# Reviewing an antibody Fv against an Enterococcus integrase domain

A methionine, greasy and flexible, sits among the glutamates and lysines of a mostly helical site. The target is an Enterococcus protein containing an integrase SAM-like N-terminal domain, and the sequence here may be just one domain of it. Structures and the effect of every swap are computed, not measured.

Target: MTGKTIKTTRRNFKTKKEAQQALAKLQVDFEQKGLQKTENETFQQVYGLWMETYETTVKEVTYMKTEIKFRKWILPKYGELRVNKVTVRIAQEITNQWAKETDQYRILHSTAKRVFEYAINLGIITTNPLSTL

Starting Fv: VH: DVQLQESGPSLVKPSQTLSLTCSVTGDFFIRPRWSWIRKFPGNRLEYMGYVKLSGRTLYNPSLKSRISITRDTSKNQYYLDLNSVTTEDTATYYCANLATSYWGQGTLVTVSA VL: DIVLTQSPATLSVTPGNSVSLSCRASQSVDILVHWYQQKSHESPRLLIKAADYLESGIPSRFSGSGSGTDFTLSINSVETEDFGMYFCQQSYKKVGTFGGGTKLEIK

A model of the two together, with the target as the first chain:
């Protein structure tokens, strides 16, 4: 366990370069589809781009379970919201709603948070409204 | 909502290339896998392959030497090219997004001389 | 390739009775079996995803179960609109494969 930090640093250098190249390609594809950094991007639009990257990092079963989790729980609450209009208060309210319906609400919150992190990487927003939990 | 519509010829001669277009209305951008599936006479379904928004593909190995699936994100379209067809390629061809169960109505393509 | 064997090939049922349709994979596919319905002159319609996840808008009389190699689609109290073809599909390996289908028909 303790030795992984050094391996992570060296792999992070190659992984960071590879991630930057993949992100640049996705940003070009994003712009070619007419989705620009116009402050109108919805959560579900960012989700679609993130899922293409996510698919390459996990096994098919995990990808499928994550897709179902978004369809059942996350997209109904966040999907049509503009990512730059989601506040900490909105995020807390949604997580509180999940907490009333499932004991897995922390997993739902952390899963949705990854889409907002990706929105930061795309330059659509500067702070993650889900980061405080 | 998403709607899919196949278009292309209904008759193709043996040895030619079968080319179909799928036109997508609605949320093309947020659906990751865009597929072609065909149904033979006798109700057998075959998954031919898919294309992702990145343009990357995965093909049925039985077709890998003959199949090409491409997309044009500016037109919300993706395409099937099947080379060197024979009468055994006669089928109803569907475009589909299987993750969300959006299917076109299907188009019958007959391969005959 | 992974072969999906569906049984029976034809299943006759009186409306109101319950049925189960079988899909057997030639090797383990984890939970990655999906169930489709296709009525005459219609496109296939997804009923069940990943063995047991009921799709939105599908009546609750449909349910799925199984993992590994043996999968079941159950219809509790069959209604007249349920008659048609049923296909299983695996997405575990490559693009996936479809089973040969089960025809559900009125007895």
């Amino acid at each position: 366990m303790t030795g992984k930090t050094i391996k992570t640093t060296r792999r992070n250098f190659k992984t960071k370069k590879e991630a930057q190249q993949a992100l640049a390609k996705l940003q070009v594809d994003f712009e070619q589809k007419g989705l620009q950094k116009t402050e109108n991007e919805t959560f579900q639009q960012v989700y679609g781009l993130w899922m293409e990257t996510y698919e390459t990092t996990v096994k098919e079963v995990t990808y499928m379970k994550t897709e179902i989790k978004f369809r059942k729980w996350i997209l109904p609450k966040y999907g049509e919201l503009r990512v730059n209009k989601v506040t900490v208060r909105i995020a807390q309210e949604i997580t509180n709603q999940w907490a009333k319906e499932t004991d897995q609400y922390r997993i739902l919150h952390s899963t949705a948070k990854r889409v907002f992190e990706y929105a930061i990487n795309l330059g659509i927003i500067t702070t993650n409204p889900l980061s405080t939990l | 909502d998403v709607q899919l519509q196949e278009s292309g010829p209904s008759l193709v001669k043996p040895s030619q290339t079968l080319s179909l277009t799928c036109s997508v209305t609605g949320d093309f951008f947020i659906r990751p896998r865009w597929s072609w599936i065909r149904k033979f006479p006798g109700n057998r379904l075959e998954y031919m392959g898919y294309v992702k928004l990145s343009g990357r593909t995965l093909y049925n190995p039985s077709l890998k030497s003959r199949i090409s699936i491409t997309r044009d994100t500016s037109k919300n379209q993706y395409y099937l090219d099947l080379n060197s067809v024979t009468t055994e390629d006669t089928a109803t061809y569907y475009c589909a997004n299987l993750a969300t169960s959006y299917w076109g109505q299907g188009t019958l393509v007959t391969v005959s001389a | 390739d992974i072969v999906l064997t569906q049984s029976p090939a034809t299943l006759s049922v009186t409306p109101g009775n319950s049925v189960s349709l079988s899909c057997r994979a030639s090797q383990s596919v984890d939970i990655l079996v999906h169930w489709y319905q296709q009525k005459s002159h219609e496109s296939p319609r997804l009923l069940i995803k990943a063995a047991d996840y009921l799709e939105s808008g599908i009546p609750s009389r449909f349910s799925g179960s199984g993992s590994g190699t043996d999968f079941t689609l159950s219809i509790n109290s069959v209604e007249t609109e349920d008659f048609g073809m049923y296909f299983c599909q695996q997405s575990y390996k490559k693009v996936g494969t479809f089973g040969g289908g089960t025809k559900l028909e009125i007895k």

Numbering is sequential along each chain. Binder residues are marked heavy or light, and all others belong to the target. At the start, the heavy chain reaches from Leu35 and Leu49 to the acidic Glu52, Glu55 and Glu60. The light chain covers Val61, Met64 and the helix out to Lys72. Each round modifies the best design so far, the parent sequence.

## Round 1

The way I see it, heavy Lys52→Ser is a predicted gain for binding. This CDR-H2 position trades a salt bridge with Glu55 for a hydrogen bond to Glu52. Heavy Leu53 settles against Glu52, and heavy Arg56 now pairs with both glutamates, so the shorter side chain may let its neighbours engage. The swap enters the parent sequence.

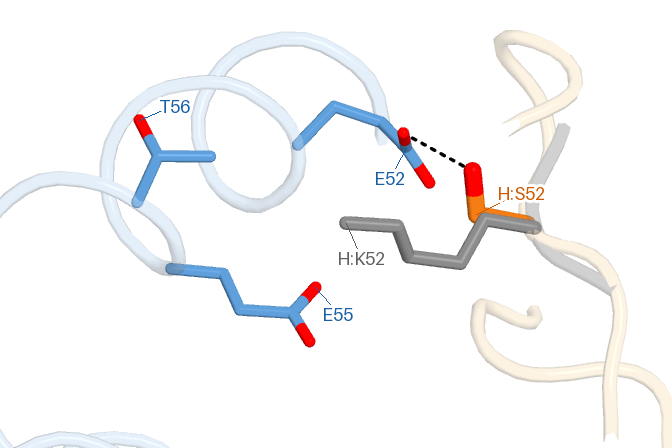
Heavy Lys52→Ser near Glu52, Glu55 and Thr56, with the old side chain gray, the new one orange and target residues blue. Throughout, dashed lines are the polar contacts of just the one model drawn; the text counts only contacts that most of the models share.

## Round 2

With the parent sequence as the baseline, heavy Ile30→Gln + light Asp30→Tyr sharply lowers predicted affinity. In CDR-H1 the glutamine rests on Gln44 as the isoleucine does, and in CDR-L1 the tyrosine keeps the aspartate's contact with Val61. These contacts do not explain the drop. Neither swap is kept.

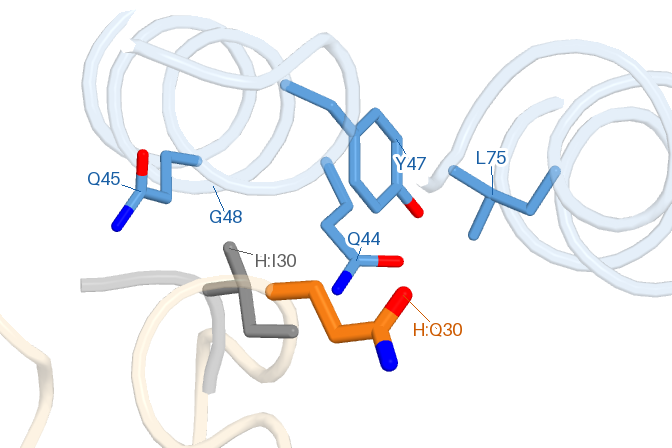
Heavy Ile30→Gln beside Gln44, Gln45 and Gly48.

## Round 3

Upon heavy Ser52→Arg + light Leu32→His, the complex is expected to form far less readily. No reliable pose emerges, so the new contacts are unknown. The swaps remove a serine bonded to Glu52 and a CDR-L1 leucine lying on Glu60, Val61 and Met64. A long cation might crowd the first spot, or a polar ring might suit the second poorly. The parent sequence stands.

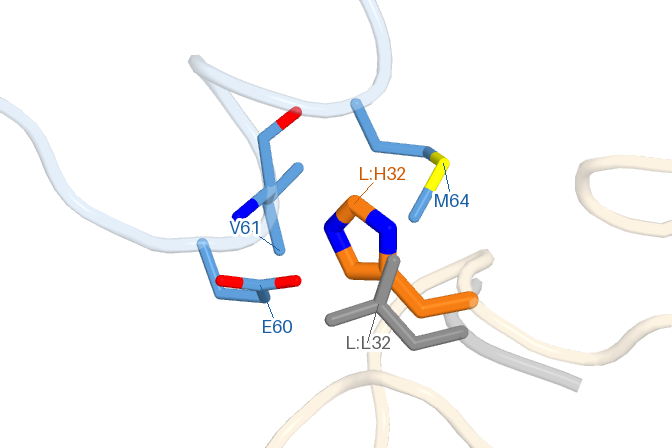
Light Leu32→His near Glu60, Val61 and Met64, with the variant laid onto the earlier pose.

## Round 4

Carrying heavy Arg56→Lys + heavy Ala99→Asn, the Fv is predicted to bind about as well as the parent sequence. Lysine gives up the arginine's salt bridges to Glu52 and Glu55 and only grazes Thr56, while heavy Leu53 leaves Glu52 for Lys33. In CDR-H3, asparagine hydrogen-bonds to Tyr63, where alanine merely brushes Glu67 and Arg71. Gains and losses may cancel, and the pair is set aside.

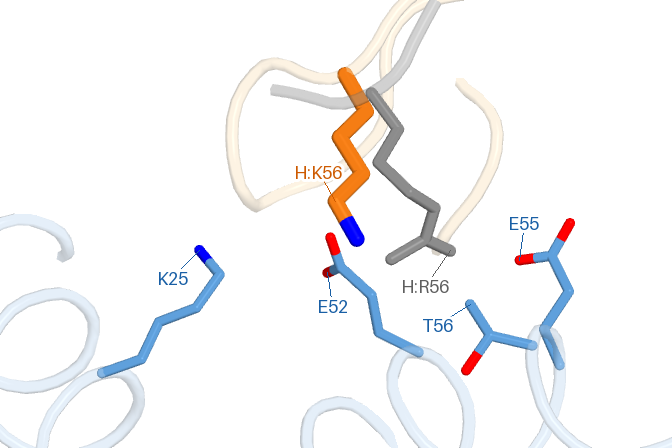
Heavy Arg56→Lys near Glu52, Glu55 and Thr56.

## Round 5

Predicted binding after heavy Phe29→Ala + heavy Arg33→Gly is weaker. Both swaps strip CDR-H1 of a large side chain. The phenyl ring covers Lys33, Leu35 and Leu49, whereas alanine meets only Gln44. Glycine replaces nothing of the arginine's salt bridges to Glu55 and Glu60 or its contact with Tyr63, and the pose shifts. Either loss could be responsible, and both swaps are dropped.

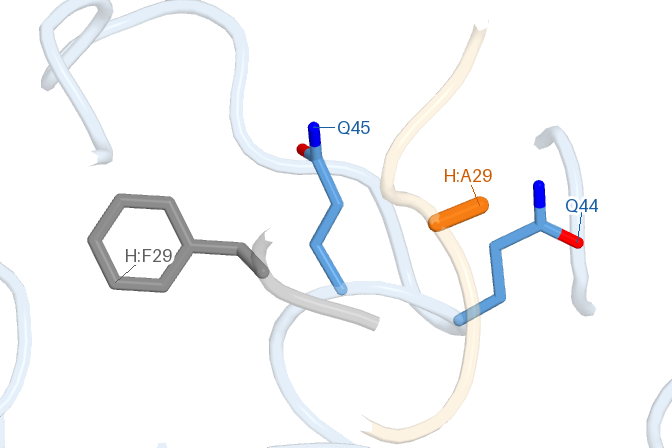
Heavy Phe29→Ala near Gln44 and Gln45, with the old binder laid onto the new pose.

## Round 6

The binder receives heavy Ser52→Trp + light Asp30→Lys, and the computed outcome is essentially no change. Tryptophan exchanges the hydrogen bond for broad contact with Met51, Glu52, Glu55 and Tyr63, while light position 30 stays on Val61. In a shifted pose, light Lys94 gains a salt bridge to Glu55, but heavy Leu53 loses Glu52 and heavy Phe29 loses Lys33. Bulk at heavy 52 can apparently be accommodated, with no net benefit here. The parent sequence is retained.

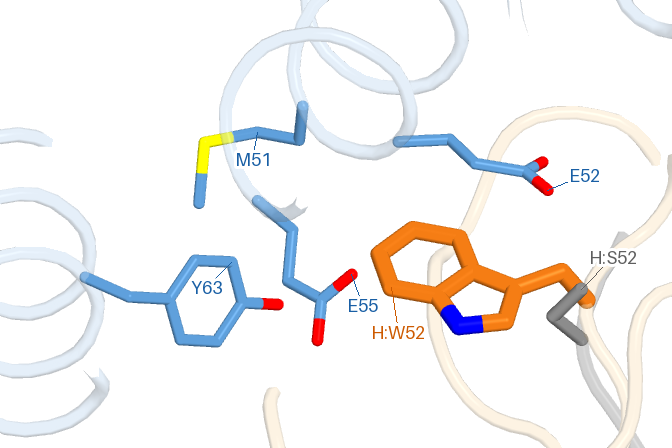
Heavy Ser52→Trp among Met51, Glu52, Glu55 and Tyr63.

## Round 7

As I read it, heavy Ala99→Leu + light Glu55→Tyr is a gain for modelled binding. Leucine reaches Tyr63, Met64 and Glu67 and makes a backbone hydrogen bond with Arg71, plausibly filling space that alanine leaves empty. In CDR-L2, tyrosine replaces a salt bridge to Arg71 with packing against it, a contact that aromatic rings often make with arginine. The credit cannot be divided, and both swaps join the parent sequence.

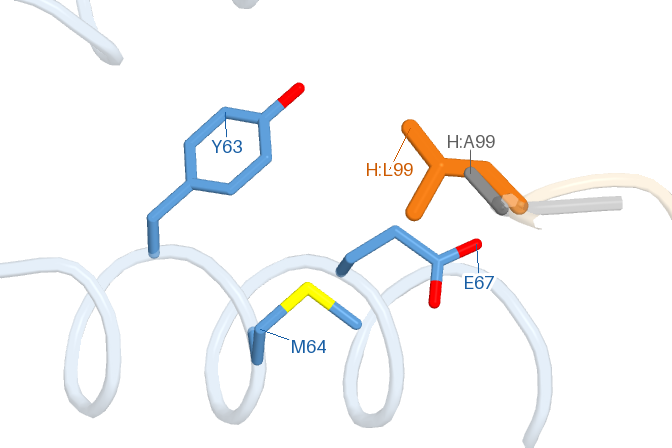
Heavy Ala99→Leu beside Tyr63, Met64 and Glu67.

## Round 8

Relative to the parent sequence, heavy Ser52→Phe + heavy Leu53→Ile greatly lowers predicted affinity. Phenylalanine lies against Glu52 and Glu55 but cannot make serine's hydrogen bond. Isoleucine turns to Leu49, giving up leucine's packing and backbone bond with Glu52, and heavy Ser54 loses its backbone bond there too. Since tryptophan is tolerated in round 6, size alone is an unlikely cause; the wider loosening of CDR-H2 may matter more. Neither swap is kept.

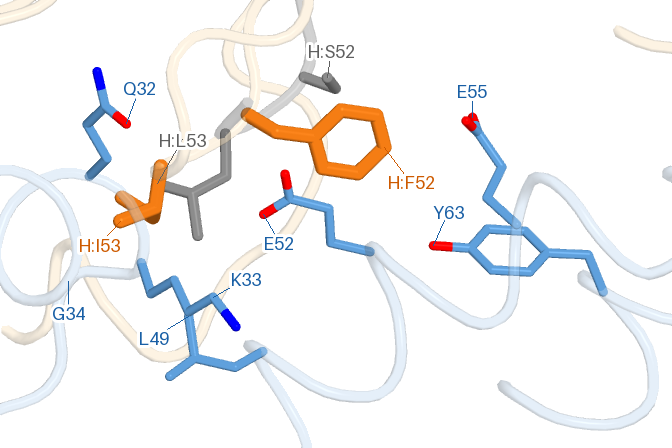
Heavy Ser52→Phe + heavy Leu53→Ile near Leu49, Glu52, Glu55 and Tyr63.

## Round 9

With heavy Arg33→Lys + light Leu32→Ile, the modelled complex forms much less readily. Lysine keeps the salt bridge to Glu55 but loses Glu60 and Tyr63, while isoleucine touches Val61 and Met64 just as leucine does. Heavy Tyr50 also lets go of Glu55, and heavy Leu53 of Glu52. Arginine's broad guanidinium may span the acids better than a single amine, though the light swap could contribute. The parent sequence stands.

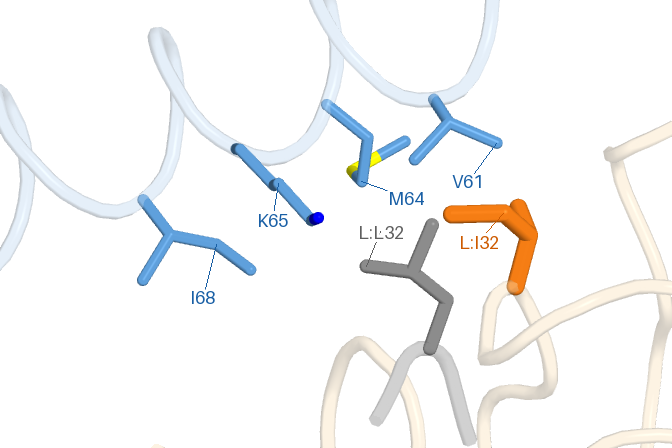
Light Leu32→Ile near Val61, Met64, Lys65 and Ile68.

## Round 10

Carrying heavy Phe29→Leu + light Tyr92→Phe, the Fv is expected to be a weaker binder than the parent sequence. Leucine retains Lys33 but no longer reaches Leu35 or Leu49. In CDR-L3, the ring stays on Val61 without its hydroxyl. Together with round 5, this suggests that the hydrophobic patch favors a large side chain at heavy 29, although neither round isolates it. The pair is dropped.

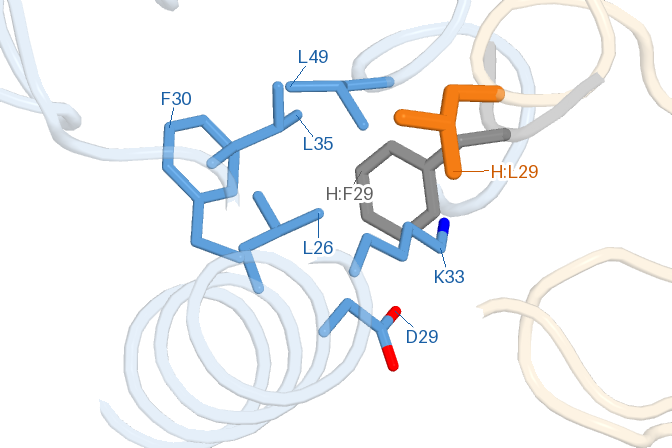
Heavy Phe29→Leu near Lys33, Leu35 and Leu49.

## Round 11

Computed binding after light Tyr53→Leu + light Tyr92→Leu is weaker. CDR-L2 position 53 moves from Lys72 to Ile68, and position 92 goes from resting on Val61 to skimming it and Glu60. Heavy Arg56 also loses Thr56. The smaller leucines probably cover these helical surfaces less well than flat rings, and both tyrosines stay.

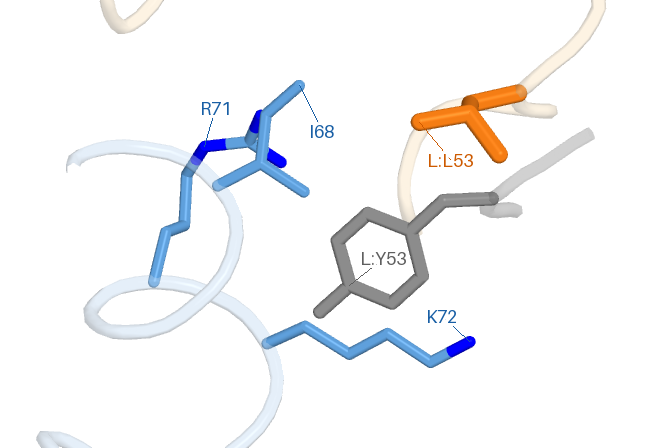
Light Tyr53→Leu near Ile68, Arg71 and Lys72.

## Round 12

The binder receives heavy Ile30→Thr + light Gly96→Ser, and the predicted outcome is an improvement. Threonine sits on Gln45 and Leu49 rather than Gln44 and Gln45. Heavy Pro32 gains contact with Gly48, while heavy Arg56 loses Thr56. The smaller branched residue may let CDR-H1 sit closer. Light 96, in CDR-L3, makes no lasting target contact either way, so any effect there is presumably indirect. Both swaps enter the parent sequence.

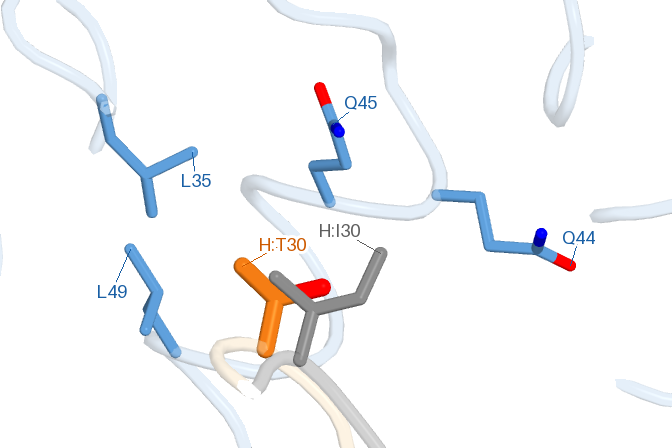
Heavy Ile30→Thr near Gln44, Gln45 and Leu49.

## Round 13

To my eye, heavy Leu99→Arg is a large predicted loss for binding. Arginine keeps Tyr63 but abandons Met64, Glu67 and Arg71 to pair with Glu55 and Glu60. The pose shifts, and although the light chain adds contacts, heavy Arg33 loses Glu60 and heavy Thr30 and Pro32 leave Leu49 and Gly48. The new charge seems to compete for acids that already have a partner. Leucine stays.

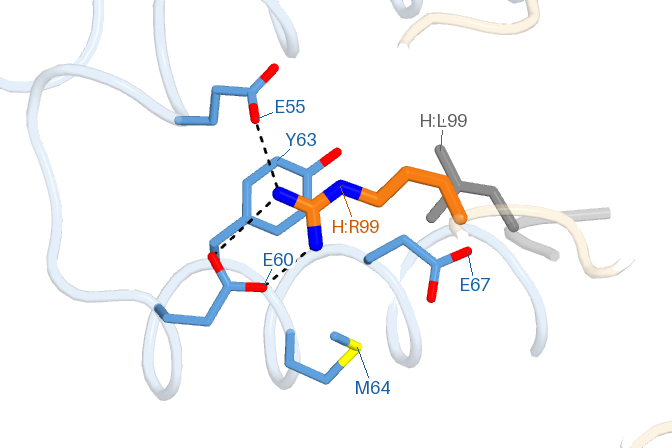
Heavy Leu99→Arg among Glu55, Glu60, Tyr63, Met64 and Glu67.

## Round 14

Against the parent sequence, heavy Thr30→Tyr + heavy Arg33→Tyr lowers expected affinity steeply. The tyrosine at 30 keeps Gln45 but trades Leu49 for Leu35. The one at 33 keeps Tyr63 but offers only a hydrogen bond to Glu55 in place of the salt bridges. The pose moves: CDR-L1 gains contacts, while heavy Phe29, Pro32 and Tyr50 lose theirs with Lys33, Gly48 and Glu55. Added bulk and lost charge are both plausible causes, and neither swap is kept.

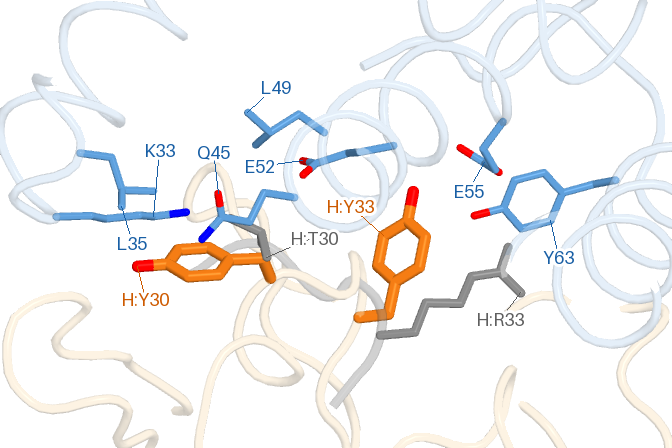
Heavy Thr30→Tyr + heavy Arg33→Tyr near Leu35, Gln45, Leu49, Glu55 and Tyr63.

## Round 15

Upon heavy Leu53→Arg + heavy Leu99→Tyr, the complex is predicted to form far less readily. Arginine preserves the backbone bond to Glu52 but not leucine's packing against Leu26, Leu49 and Glu52. Tyrosine retains only Met64 of its predecessor's partners. The shifted pose also brings heavy Arg31 near the like-charged Arg71. Both spots seem to fit leucine better than these larger, more polar residues, and the parent sequence stands.

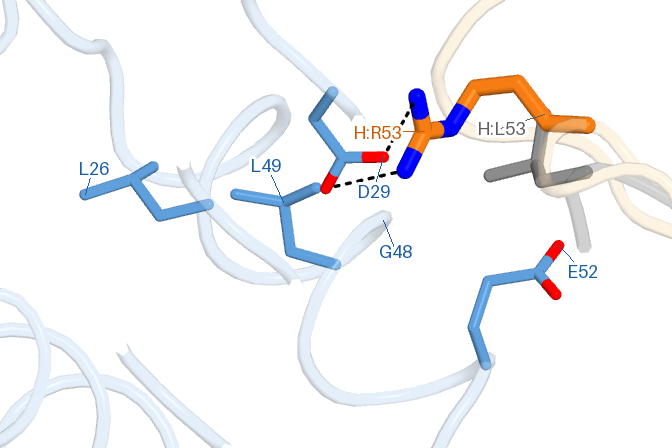
Heavy Leu53→Arg near Leu26, Leu49 and Glu52.

## What the target wants

The best design comes from round 12 and carries heavy Ile30→Thr + heavy Lys52→Ser + heavy Ala99→Leu + light Glu55→Tyr + light Gly96→Ser. It is predicted to bind far better than the start, with a confidently modelled interface.

Final Fv: VH: DVQLQESGPSLVKPSQTLSLTCSVTGDFFTRPRWSWIRKFPGNRLEYMGYVSLSGRTLYNPSLKSRISITRDTSKNQYYLDLNSVTTEDTATYYCANLLTSYWGQGTLVTVSA VL: DIVLTQSPATLSVTPGNSVSLSCRASQSVDILVHWYQQKSHESPRLLIKAADYLYSGIPSRFSGSGSGTDFTLSINSVETEDFGMYFCQQSYKKVSTFGGGTKLEIK

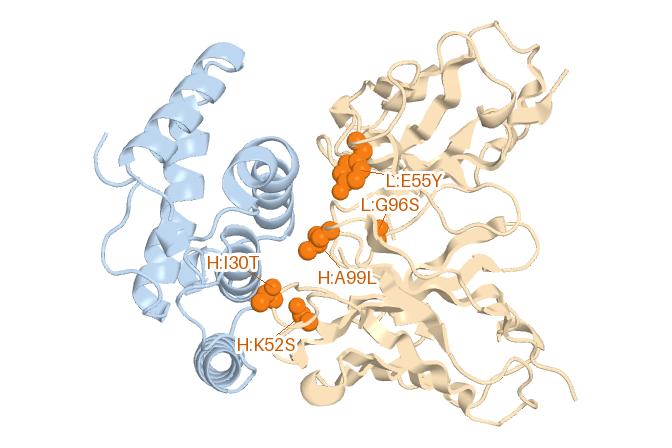
The final complex, with the target pale blue, the binder pale orange and side chains that differ from the start as orange spheres.

Only heavy Lys52→Ser and heavy Leu99→Arg are tested alone, so the other preferences are tentative. At the acidic centre, the predictions favor arginine at heavy 33, spanning Glu55 and Glu60, and serine over lysine at heavy 52. That serine joins heavy Leu53, Ser54 and Arg56 in holding Glu52, though tryptophan at 52 and lysine at 56 each appear in a neutral pair.

On either side, they favor closely fitting, mostly nonpolar contacts: heavy Phe29 on Lys33 and Leu35, a compact heavy Thr30 on Gln45 and Leu49, heavy Leu99 on Tyr63 and Met64, and light Leu32 on Val61 and Met64. Rings suit light 53, 55 and 92, against Lys72, Arg71 and Val61.

They argue against replacing heavy Arg33, shrinking heavy Phe29, enlarging heavy 30 or disturbing heavy Leu53. They also disfavor arginine at heavy 99, where even new salt bridges to this acidic site appear to cost more than they bring.